The starting design was a nanobody (VHH) of 116 residues, for which modelling found no reliable placement on the target, a beta/gamma crystallin 'Greek key' domain-containing protein from jawed vertebrates.

Target sequence: MGHQYYLKRGEYPDYQSWFGFNDCIRSCHSIPQHHGNYRIRLYDTEDFRGQMKEYVNDCSNINESFHVHDVLSSNVLDGYWIFYEEPGFKGKQFFLRPGEYRKYSNWGSANSRVGSIRRIVDFY

Starting design: QVQLVESGGGLVRTGGSLRLSCAASGSLSHLNFFKWYRQAPGLQREWIATILGPDLIFYASSVEGRFTGSRENEETVYLYLNNLEPEDTAVYYCEVVDLNLRRSYWGQGTQVTVSS

Structure prediction before any mutation:
Amino acid sequence: MGHQYYLKRGEYPDYQSWFGFNDCIRSCHSIPQHHGNYRIRLYDTEDFRGQMKEYVNDCSNINESFHVHDVLSSNVLDGYWIFYEEPGFKGKQFFLRPGEYRKYSNWGSANSRVGSIRRIVDFY
Amino acid sequence: QVQLVESGGGLVRTGGSLRLSCAASGSLSHLNFFKWYRQAPGLQREWIATILGPDLIFYASSVEGRFTGSRENEETVYLYLNNLEPEDTAVYYCEVVDLNLRRSYWGQGTQVTVSS
């Protein structure tokens, strides 16, 4: 939808909380403020028809969390997300903008493997 | 370690164009994305663009339509500055976010000066 500017920056693992953004200054006329809302639904069938798990945070192991063999569709309700084929944020990655992904080819993957997912919290 | 170097800044007249480059070297993981910022004297740093991939690039409203980002490969991005105005005068910074290491790296910036 629009650009969002609320993301934290800079420190991992001693990260600094964002926004180093002093939002008072950034909200005062020059730079748009961004909100960090994140919501995604993963489904074990195409077209959102099967079991569903909703996430609002990173998940390093989808198999342990969702208990399904396959992730065949997903619905990104808020925020931008990265899918990884393997647990622990490993393997091929796929970037997802908000929207509906009725089958795994819609996010660019050649297979149904989603081992971990991560929010893009440092987008801005 | 990762070193990030911006280049391509300079002096240009109003209405002119420049191409800024950002090149990373060192042990950057393949799981990364780039951002561009600028900072004019006395002002807060301003986000300009986020370059997730070759076809997934997002811009601040202040530069949309005039600036274009691109990604050559995992280590190099560009920012094309078109129809420059004096208010675009700033130091332009590049940042790379290494998603695997959860670290970010910043360049030293490249000066862009737009004269009338």
């Amino acid at each position: 939808m629009g650009h969002q500017y609320y993301l934290k920056r800079g420190e991992y693992p001693d990260y600094q909380s964002w926004f180093g953004f002093n939002d008072c200054i950034r909200s005062c006329h020059s730079i748009p403020q961004h909100h960090g809302n994140y919501r995604i639904r993963l489904y074990d069938t195409e077209d959102f028809r099967g079991q569903m798990k909703e996430y609002v945070n990173d998940c390093s192991n989808i198999n342990e969390s969702f208990h399904v063999h396959d992730v065949l569709s997903s619905n990104v309700l808020d925020g931008y997300w990265i899918f990884y084929e393997e647990p622990g944020f490993k393997g091929k990655q796929f970037f997802l903008r908000p929207g509906e992904y009725r089958k795994y080819s819609n996010w660019g993957s050649a297979n149904s493997r989603v081992g971990s997912i991560r929010r893009i919290v440092d987008f801005y | 370690q990762v070193q990030l170097v911006e280049s391509g800044g300079g002096l240009v007249r109003t209405g002119g164009s420049l191409r800024l480059s950002c090149a990373a070297s060192g042990s950057l993981s393949h799981l990364n994305f780039f951002k561009w910022y600028r900072q004019a004297p006395g002002l807060q740093r301003e986000w300009i663009a986020t370059i997730l991939g070759p076809d997934l690039i997002f811009y601040a409203s202040s530069v949309e339509g005039r600036f274009t980002g691109s990604r050559e490969n995992e280590e190099t991005v560009y920012l094309y500055l078109n129809n420059l105005e004096p208010e675009d005068t700033a130091v332009y910074y590049c940042e790379v976010v290494d998603l695997n290491l959860r670290r970010s790296y910043w360049g030293q910036g490249t000066q862009v000066t737009v004269s009338s």

Residues are numbered sequentially along each chain, not by an antibody scheme. All structures and binding effects were computed rather than measured, and may be mistaken. Each trial altered the template, meaning the best design up to that point.

## Trial 1: Phe33Trp and Asp55Glu

Adding Phe33Trp in CDR1 and Asp55Glu in CDR2 was predicted to weaken binding. Both enlarged a side chain while preserving its character. Neither design had a dependable pose, so contacts could not explain the loss, and the template was retained.

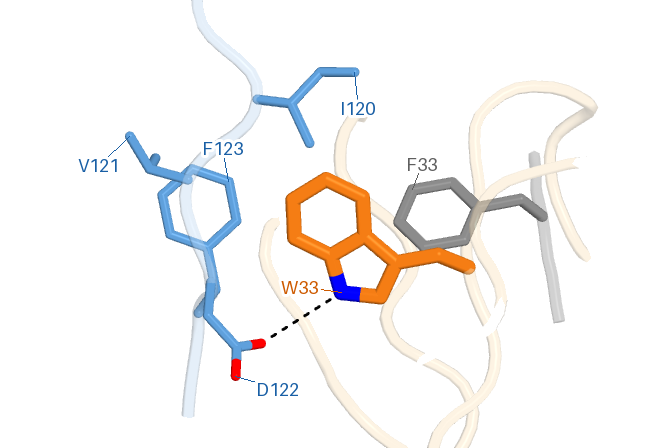
Phe33Trp beside target Ile120, Val121, Asp122 and Phe123, with the old side chain gray, the new one orange and target residues blue. In every panel, a dashed line is a polar contact in that particular model; a bond that most other predictions lack is treated as absent in the text.

## Trial 2: Phe58Val

The Phe58Val variant, altered in CDR2, looked like a far better binder in the model. A defined pose emerged, with Val58 against the target's aromatic loop residues Tyr80 and Phe123. A compact hydrophobic group probably fitted where a ring was too bulky. This variant became the template.

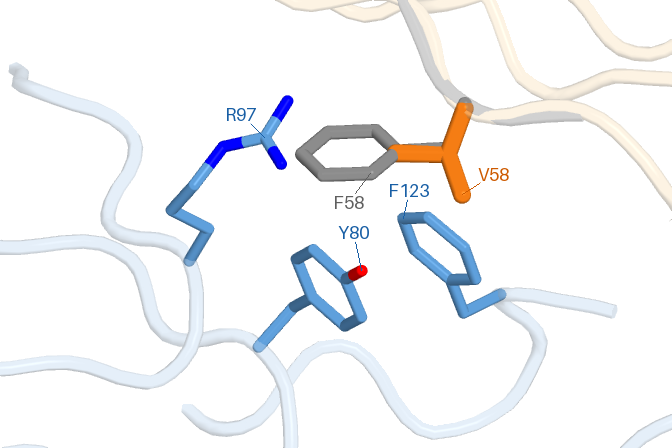
Phe58Val near target Tyr80, Arg97 and Phe123, with the old binder laid onto the new pose.

## Trial 3: Gly53Thr and Ser104Arg

With Gly53Thr in CDR2 and Ser104Arg in CDR3, the binder was predicted to outperform the template. Neither original residue had touched the target consistently. Thr53 now rested against target Phe95, on a strand, and Arg104 formed a salt bridge with target Asp122. As the pose shifted, binder Leu31 also reached Phe95, and binder Phe33 reached Phe123. The gain could not be assigned to either substitution, and both were carried forward.

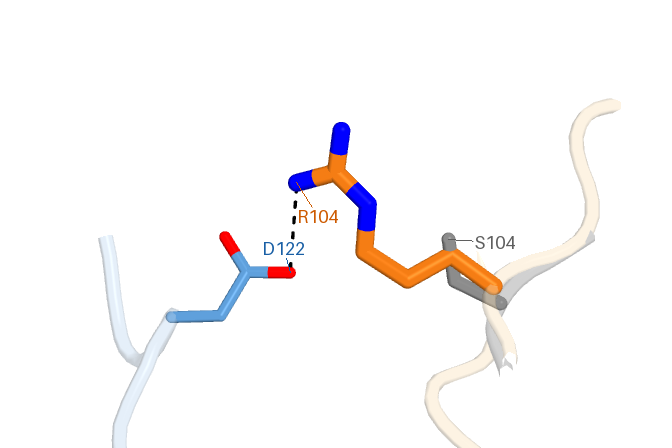
Ser104Arg near target Asp122, with the old binder laid onto the new pose.

## Trial 4: Val58Tyr

Modelled binding moved sharply downward after Val58Tyr. Tyrosine kept valine's contacts with target Tyr80 and Phe123 and added Arg97, but the binder shifted. Its Lys35 lost a salt bridge with Asp122, its Leu31 left Phe95, and its Leu56 left Arg97. The ring apparently found room at the expense of other contacts, and Val58 was kept.

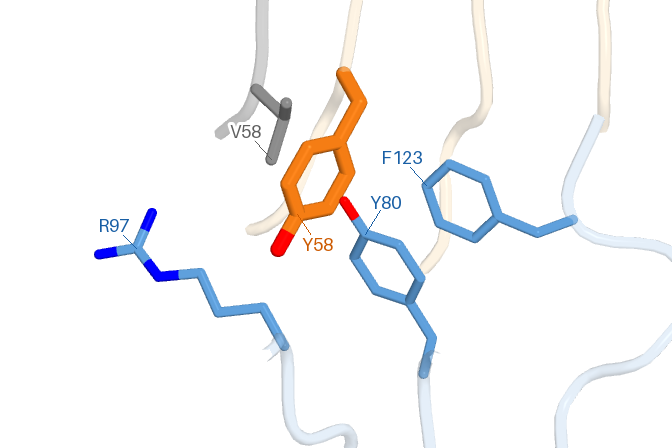
Val58Tyr among target Tyr80, Arg97 and Phe123.

## Trial 5: Leu52Ala

Leu52Ala, in CDR2, greatly impaired predicted binding. Leucine had lain against target Phe95 and Ile120, whereas alanine touched Phe95 and Phe123 in a shifted pose. The binder's framework Tyr37 also lost its hydrogen bond to the backbone of target Tyr124. A methyl group was probably too small to fill this hydrophobic patch, and leucine stayed.

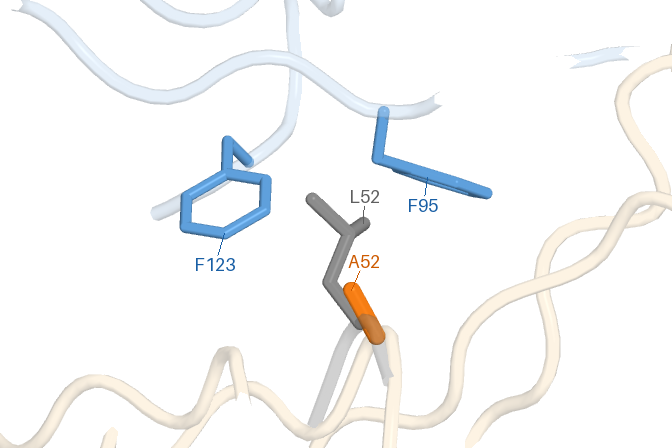
Leu52Ala near target Phe95 and Phe123, with the old binder laid onto the new pose.

## Trial 6: Lys35Gln

Introducing Lys35Gln in CDR1 was expected to make binding much weaker. Lysine had engaged target Asp122 through both a salt bridge and a hydrogen bond to its backbone, while lying against Tyr124. With the shorter, neutral glutamine, no reliable pose remained, suggesting that lysine's reach and charge helped anchor the target's C-terminal tail. The template was unchanged.

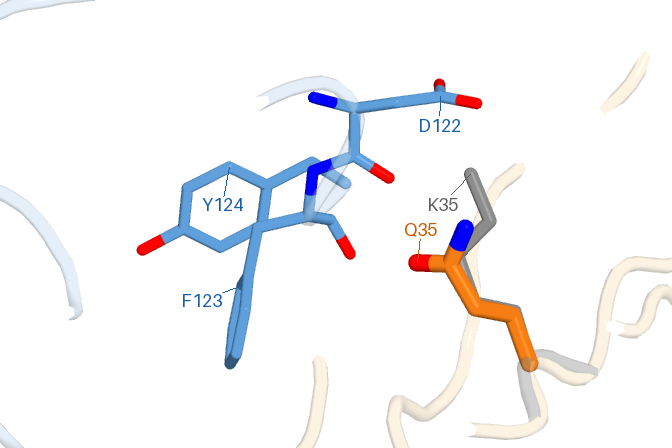
Lys35Gln near target Asp122, Phe123 and Tyr124, with the variant laid onto the earlier design's pose.

## Trial 7: Val58Leu and Arg104His

The variant combining Val58Leu and Arg104His looked, by prediction, like a far worse binder. Valine had touched target Tyr80 and Phe123, and arginine had paired with Asp122, but the variant could not be placed with confidence. Leucine's extra length or histidine's largely neutral ring could have been responsible. Neither was adopted.

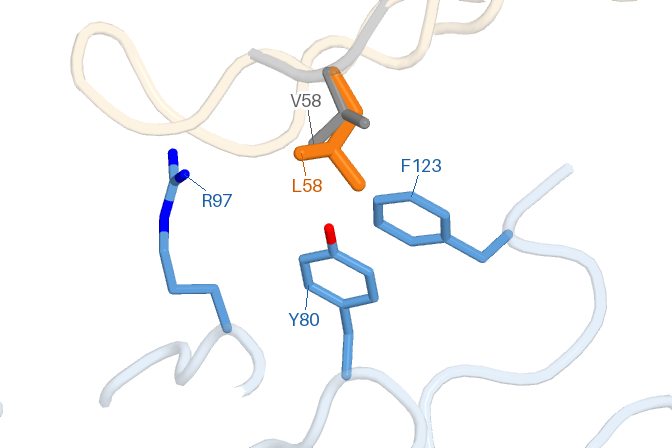
Val58Leu near target Tyr80, Arg97 and Phe123, with the variant laid onto the earlier design's pose.

## Trial 8: Leu31Thr

With Leu31Thr in CDR1, the binder surpassed the template in the model. Leucine had leaned against the target's strand residues Tyr84, Gln93 and Phe95. Threonine instead formed hydrogen bonds with Tyr84 and Gln93, whose polar groups plausibly favored a hydroxyl partner.

The pose adjusted, and the backbone of binder His30 also bonded to Gln93. Near target Arg118, binder Asn100 gained a hydrogen bond, Leu99 traded a backbone hydrogen bond for packing, and Arg102 no longer sat close to that like charge. Although binder Phe33 lost contact with Phe123, the variant became the template.

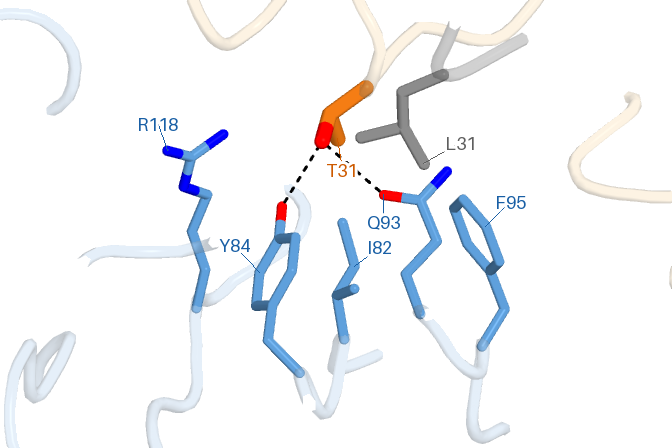
Leu31Thr among target Ile82, Tyr84, Gln93, Phe95 and Arg118.

## Trial 9: Phe33Leu

Computed binding fell steeply after Phe33Leu. The CDR1 ring had covered target Ile120 and Asp122, whereas leucine touched Phe123 in a shifted pose. Binder Thr31 gained packing against Gln93 and Phe95 but lost its hydrogen bond to Tyr84, while His30 lost its bond to Gln93 and Tyr37 its packing against Tyr124. The broad ring may have held these contacts in register, and it was retained.

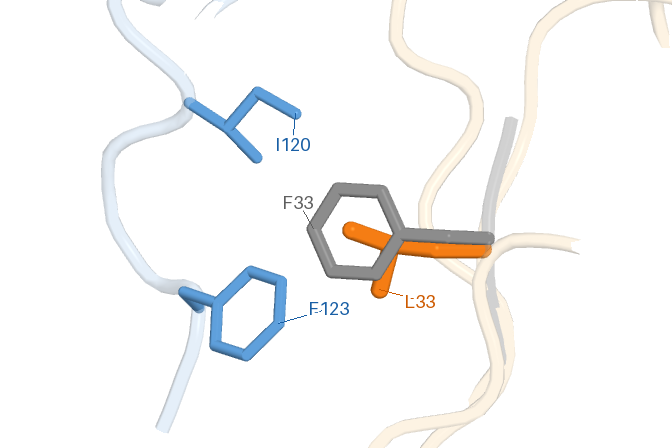
Phe33Leu near target Ile120 and Phe123, with the old binder laid onto the new pose.

## Trial 10: Asp98Ser

Asp98Ser, in CDR3, impaired predicted binding. Neither side chain contacted the target consistently, and the shifted pose even brought binder Val97 against target Asp122. The contacts did not account for the loss, although an effect on loop shape was possible. Asp98 stayed.

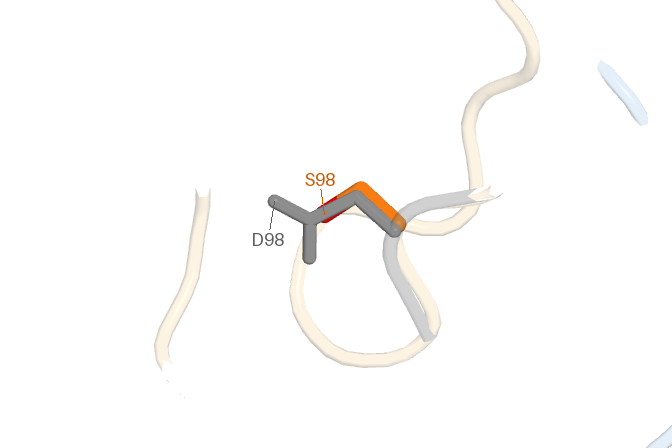
Asp98Ser, with the old binder laid onto the new pose and no target residue close enough to draw.

## Trial 11: Arg104Lys

Adding Arg104Lys was expected to leave binding about the same. Lysine preserved the salt bridge with target Asp122 and added packing against that residue and the helical Trp18. The extra contact brought no evident benefit, and the template kept arginine.

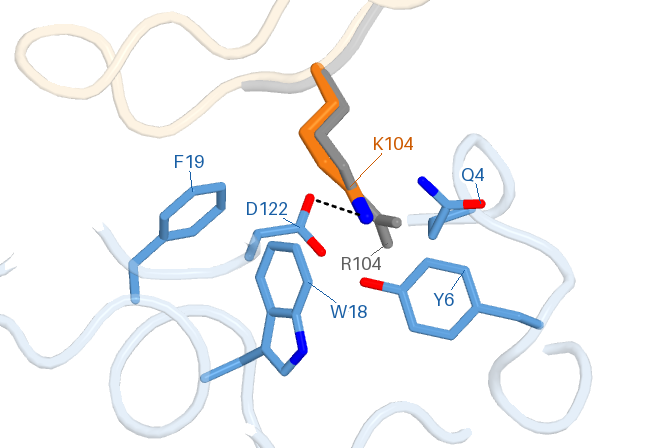
Arg104Lys near target Trp18, Phe19 and Asp122, with the old binder laid onto the new pose.

## Trial 12: His30Tyr and Thr53Ser

The variant with His30Tyr in CDR1 and Thr53Ser in CDR2 appeared neither better nor worse in the model. Tyr30 retained histidine's packing and backbone hydrogen bond with target Gln93, and Ser53 still touched Phe95. A shift added contact between binder Val97 and target Asp122. Both positions seemed tolerant, though opposing effects could have cancelled, and the template stood.

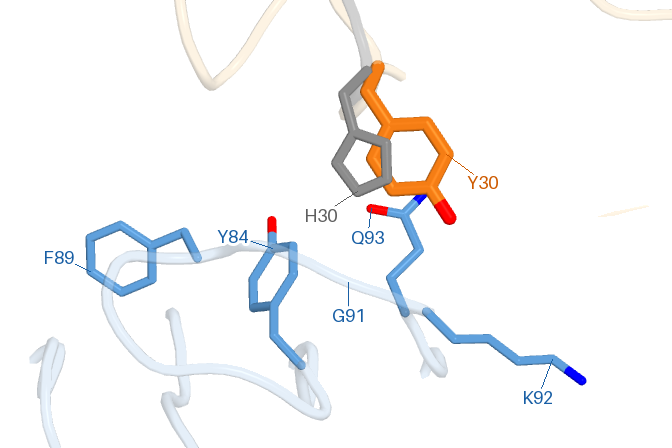
His30Tyr near target Tyr84, Phe89, Gly91, Lys92 and Gln93.

## Trial 13: Leu52Tyr and Val58Leu

With Leu52Tyr and Val58Leu together in CDR2, the binder was predicted to fall far short of the template. It adopted a different pose, in which Tyr52 kept target Phe95 and Ile120 but lost Phe123. Leu58 only grazed Tyr80 and Arg97, giving up valine's packing against Tyr80 and Phe123. The larger residues may have crowded the surface, but their effects could not be separated, and both were discarded.

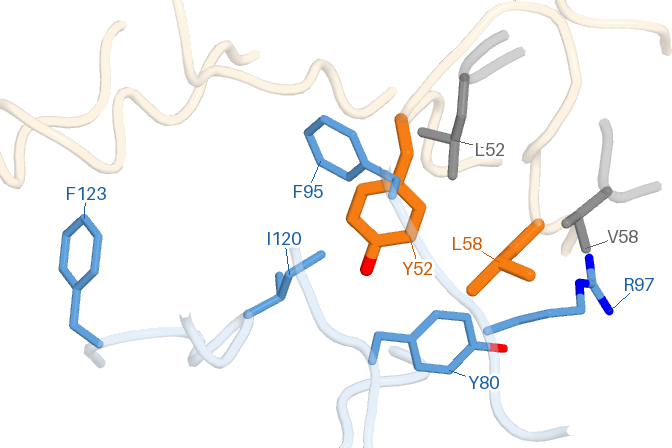
Leu52Tyr and Val58Leu among target Tyr80, Phe95, Arg97, Ile120 and Phe123.

## Trial 14: Arg104Ser

Modelled binding moved neither up nor down appreciably after Arg104Ser. The pose shifted, and serine made no lasting contact in place of the salt bridge with target Asp122. That bridge therefore seemed dispensable here, hinting that Thr53 had mattered more in trial 3, although it was never tested alone. The template was unchanged.

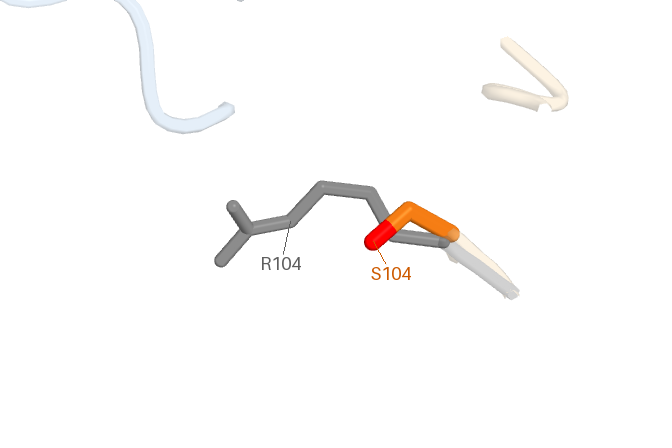
Arg104Ser, with the old binder laid onto the new pose and no target residue close enough to draw.

## Trial 15: Val58Phe

Val58Phe, restoring the starting residue, severely impaired predicted binding. Like tyrosine, phenylalanine touched target Arg97 as well as Tyr80 and Phe123, while the pose shifted and binder Leu56 lost Arg97. The similar behavior of both rings pointed to bulk, rather than tyrosine's hydroxyl, as the difficulty. Valine remained.

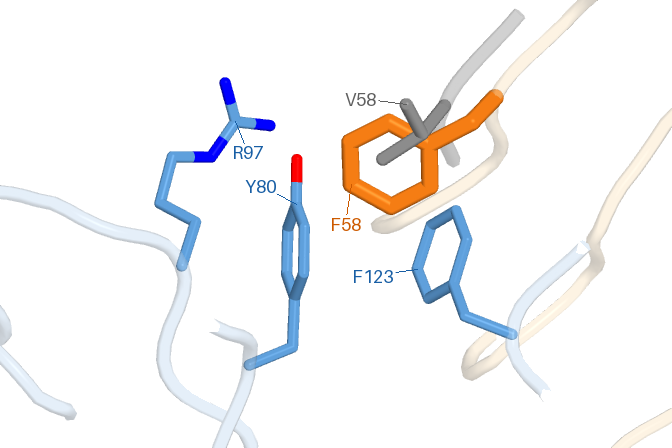
Val58Phe among target Tyr80, Arg97 and Phe123.

## Trial 16: Thr50Tyr

Introducing Thr50Tyr in CDR2 was expected to make binding much weaker. Threonine had rested against target Phe123 and hydrogen-bonded to its backbone, whereas tyrosine made both kinds of contact with Asp122. Binder Leu52 gained Tyr80 in the shifted pose, but Lys35 lost its bond to the Asp122 backbone, and Tyr37 lost both its bond and its packing with Tyr124. The long ring probably disturbed the grip on the tail, and threonine was kept.

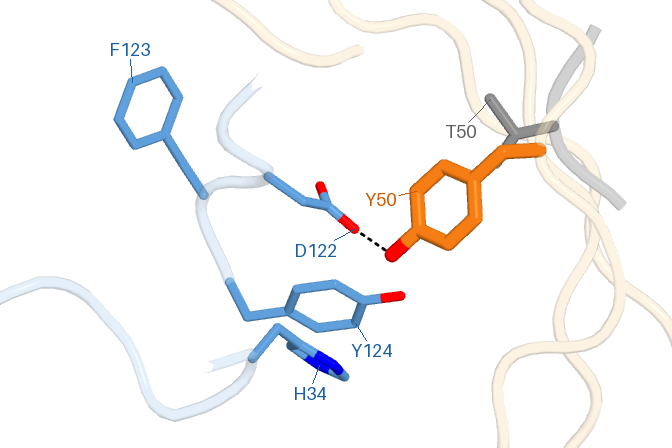
Thr50Tyr near target His34, Asp122, Phe123 and Tyr124.

## The final design and the target's preferences

The best design came from trial 8 and carried Leu31Thr, Gly53Thr, Phe58Val and Ser104Arg. It was predicted to bind far better than the start, with a confidently modelled interface.

Final design: QVQLVESGGGLVRTGGSLRLSCAASGSLSHTNFFKWYRQAPGLQREWIATILTPDLIVYASSVEGRFTGSRENEETVYLYLNNLEPEDTAVYYCEVVDLNLRRRYWGQGTQVTVSS

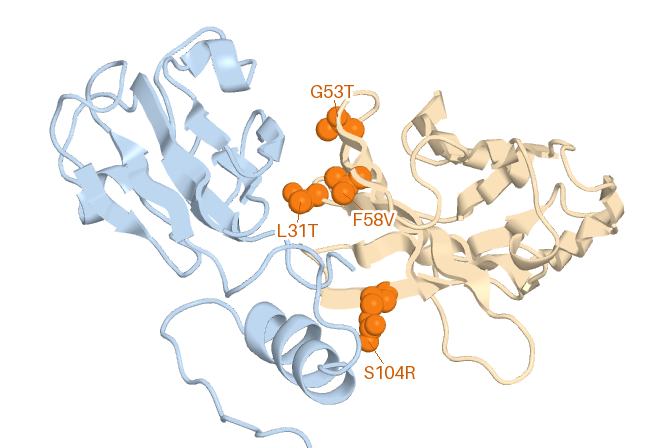
The whole final complex, with the target pale blue, the binder pale orange and side chains differing from the start as orange spheres.

The predictions favored a binder that held the target's tail by both backbone and side chains. Binder Lys35, Thr50 and Tyr37 hydrogen-bonded to the backbones of Asp122, Phe123 and Tyr124, respectively, while the rings of binder Phe33 and Trp47 covered Ile120 and Tyr124. A long, positive residue at 35, a small hydroxyl at 50 and phenylalanine at 33 were preferred to the alternatives tried.

Beside the tail, the target's hydrophobic surface of Tyr80, Phe95, Ile120 and Phe123 favored closely fitted aliphatic groups, with leucine at binder position 52 and valine at 58, supported by Thr53 and Leu56. The polar edge formed by target Tyr84 and Gln93 favored a small hydrogen-bonding residue at 31. Binder position 104 accepted arginine, lysine or serine, and positions 30 and 53 appeared to tolerate a conservative pair of changes.

The predictions argued against rings at binder positions 50 and 58, alanine at 52, glutamine at 35, leucine at 33 and serine at 98. They also cautioned against leucine at 58, although it was tested only in combination. An added contact was no advantage in the model when it came at the cost of the surrounding ones.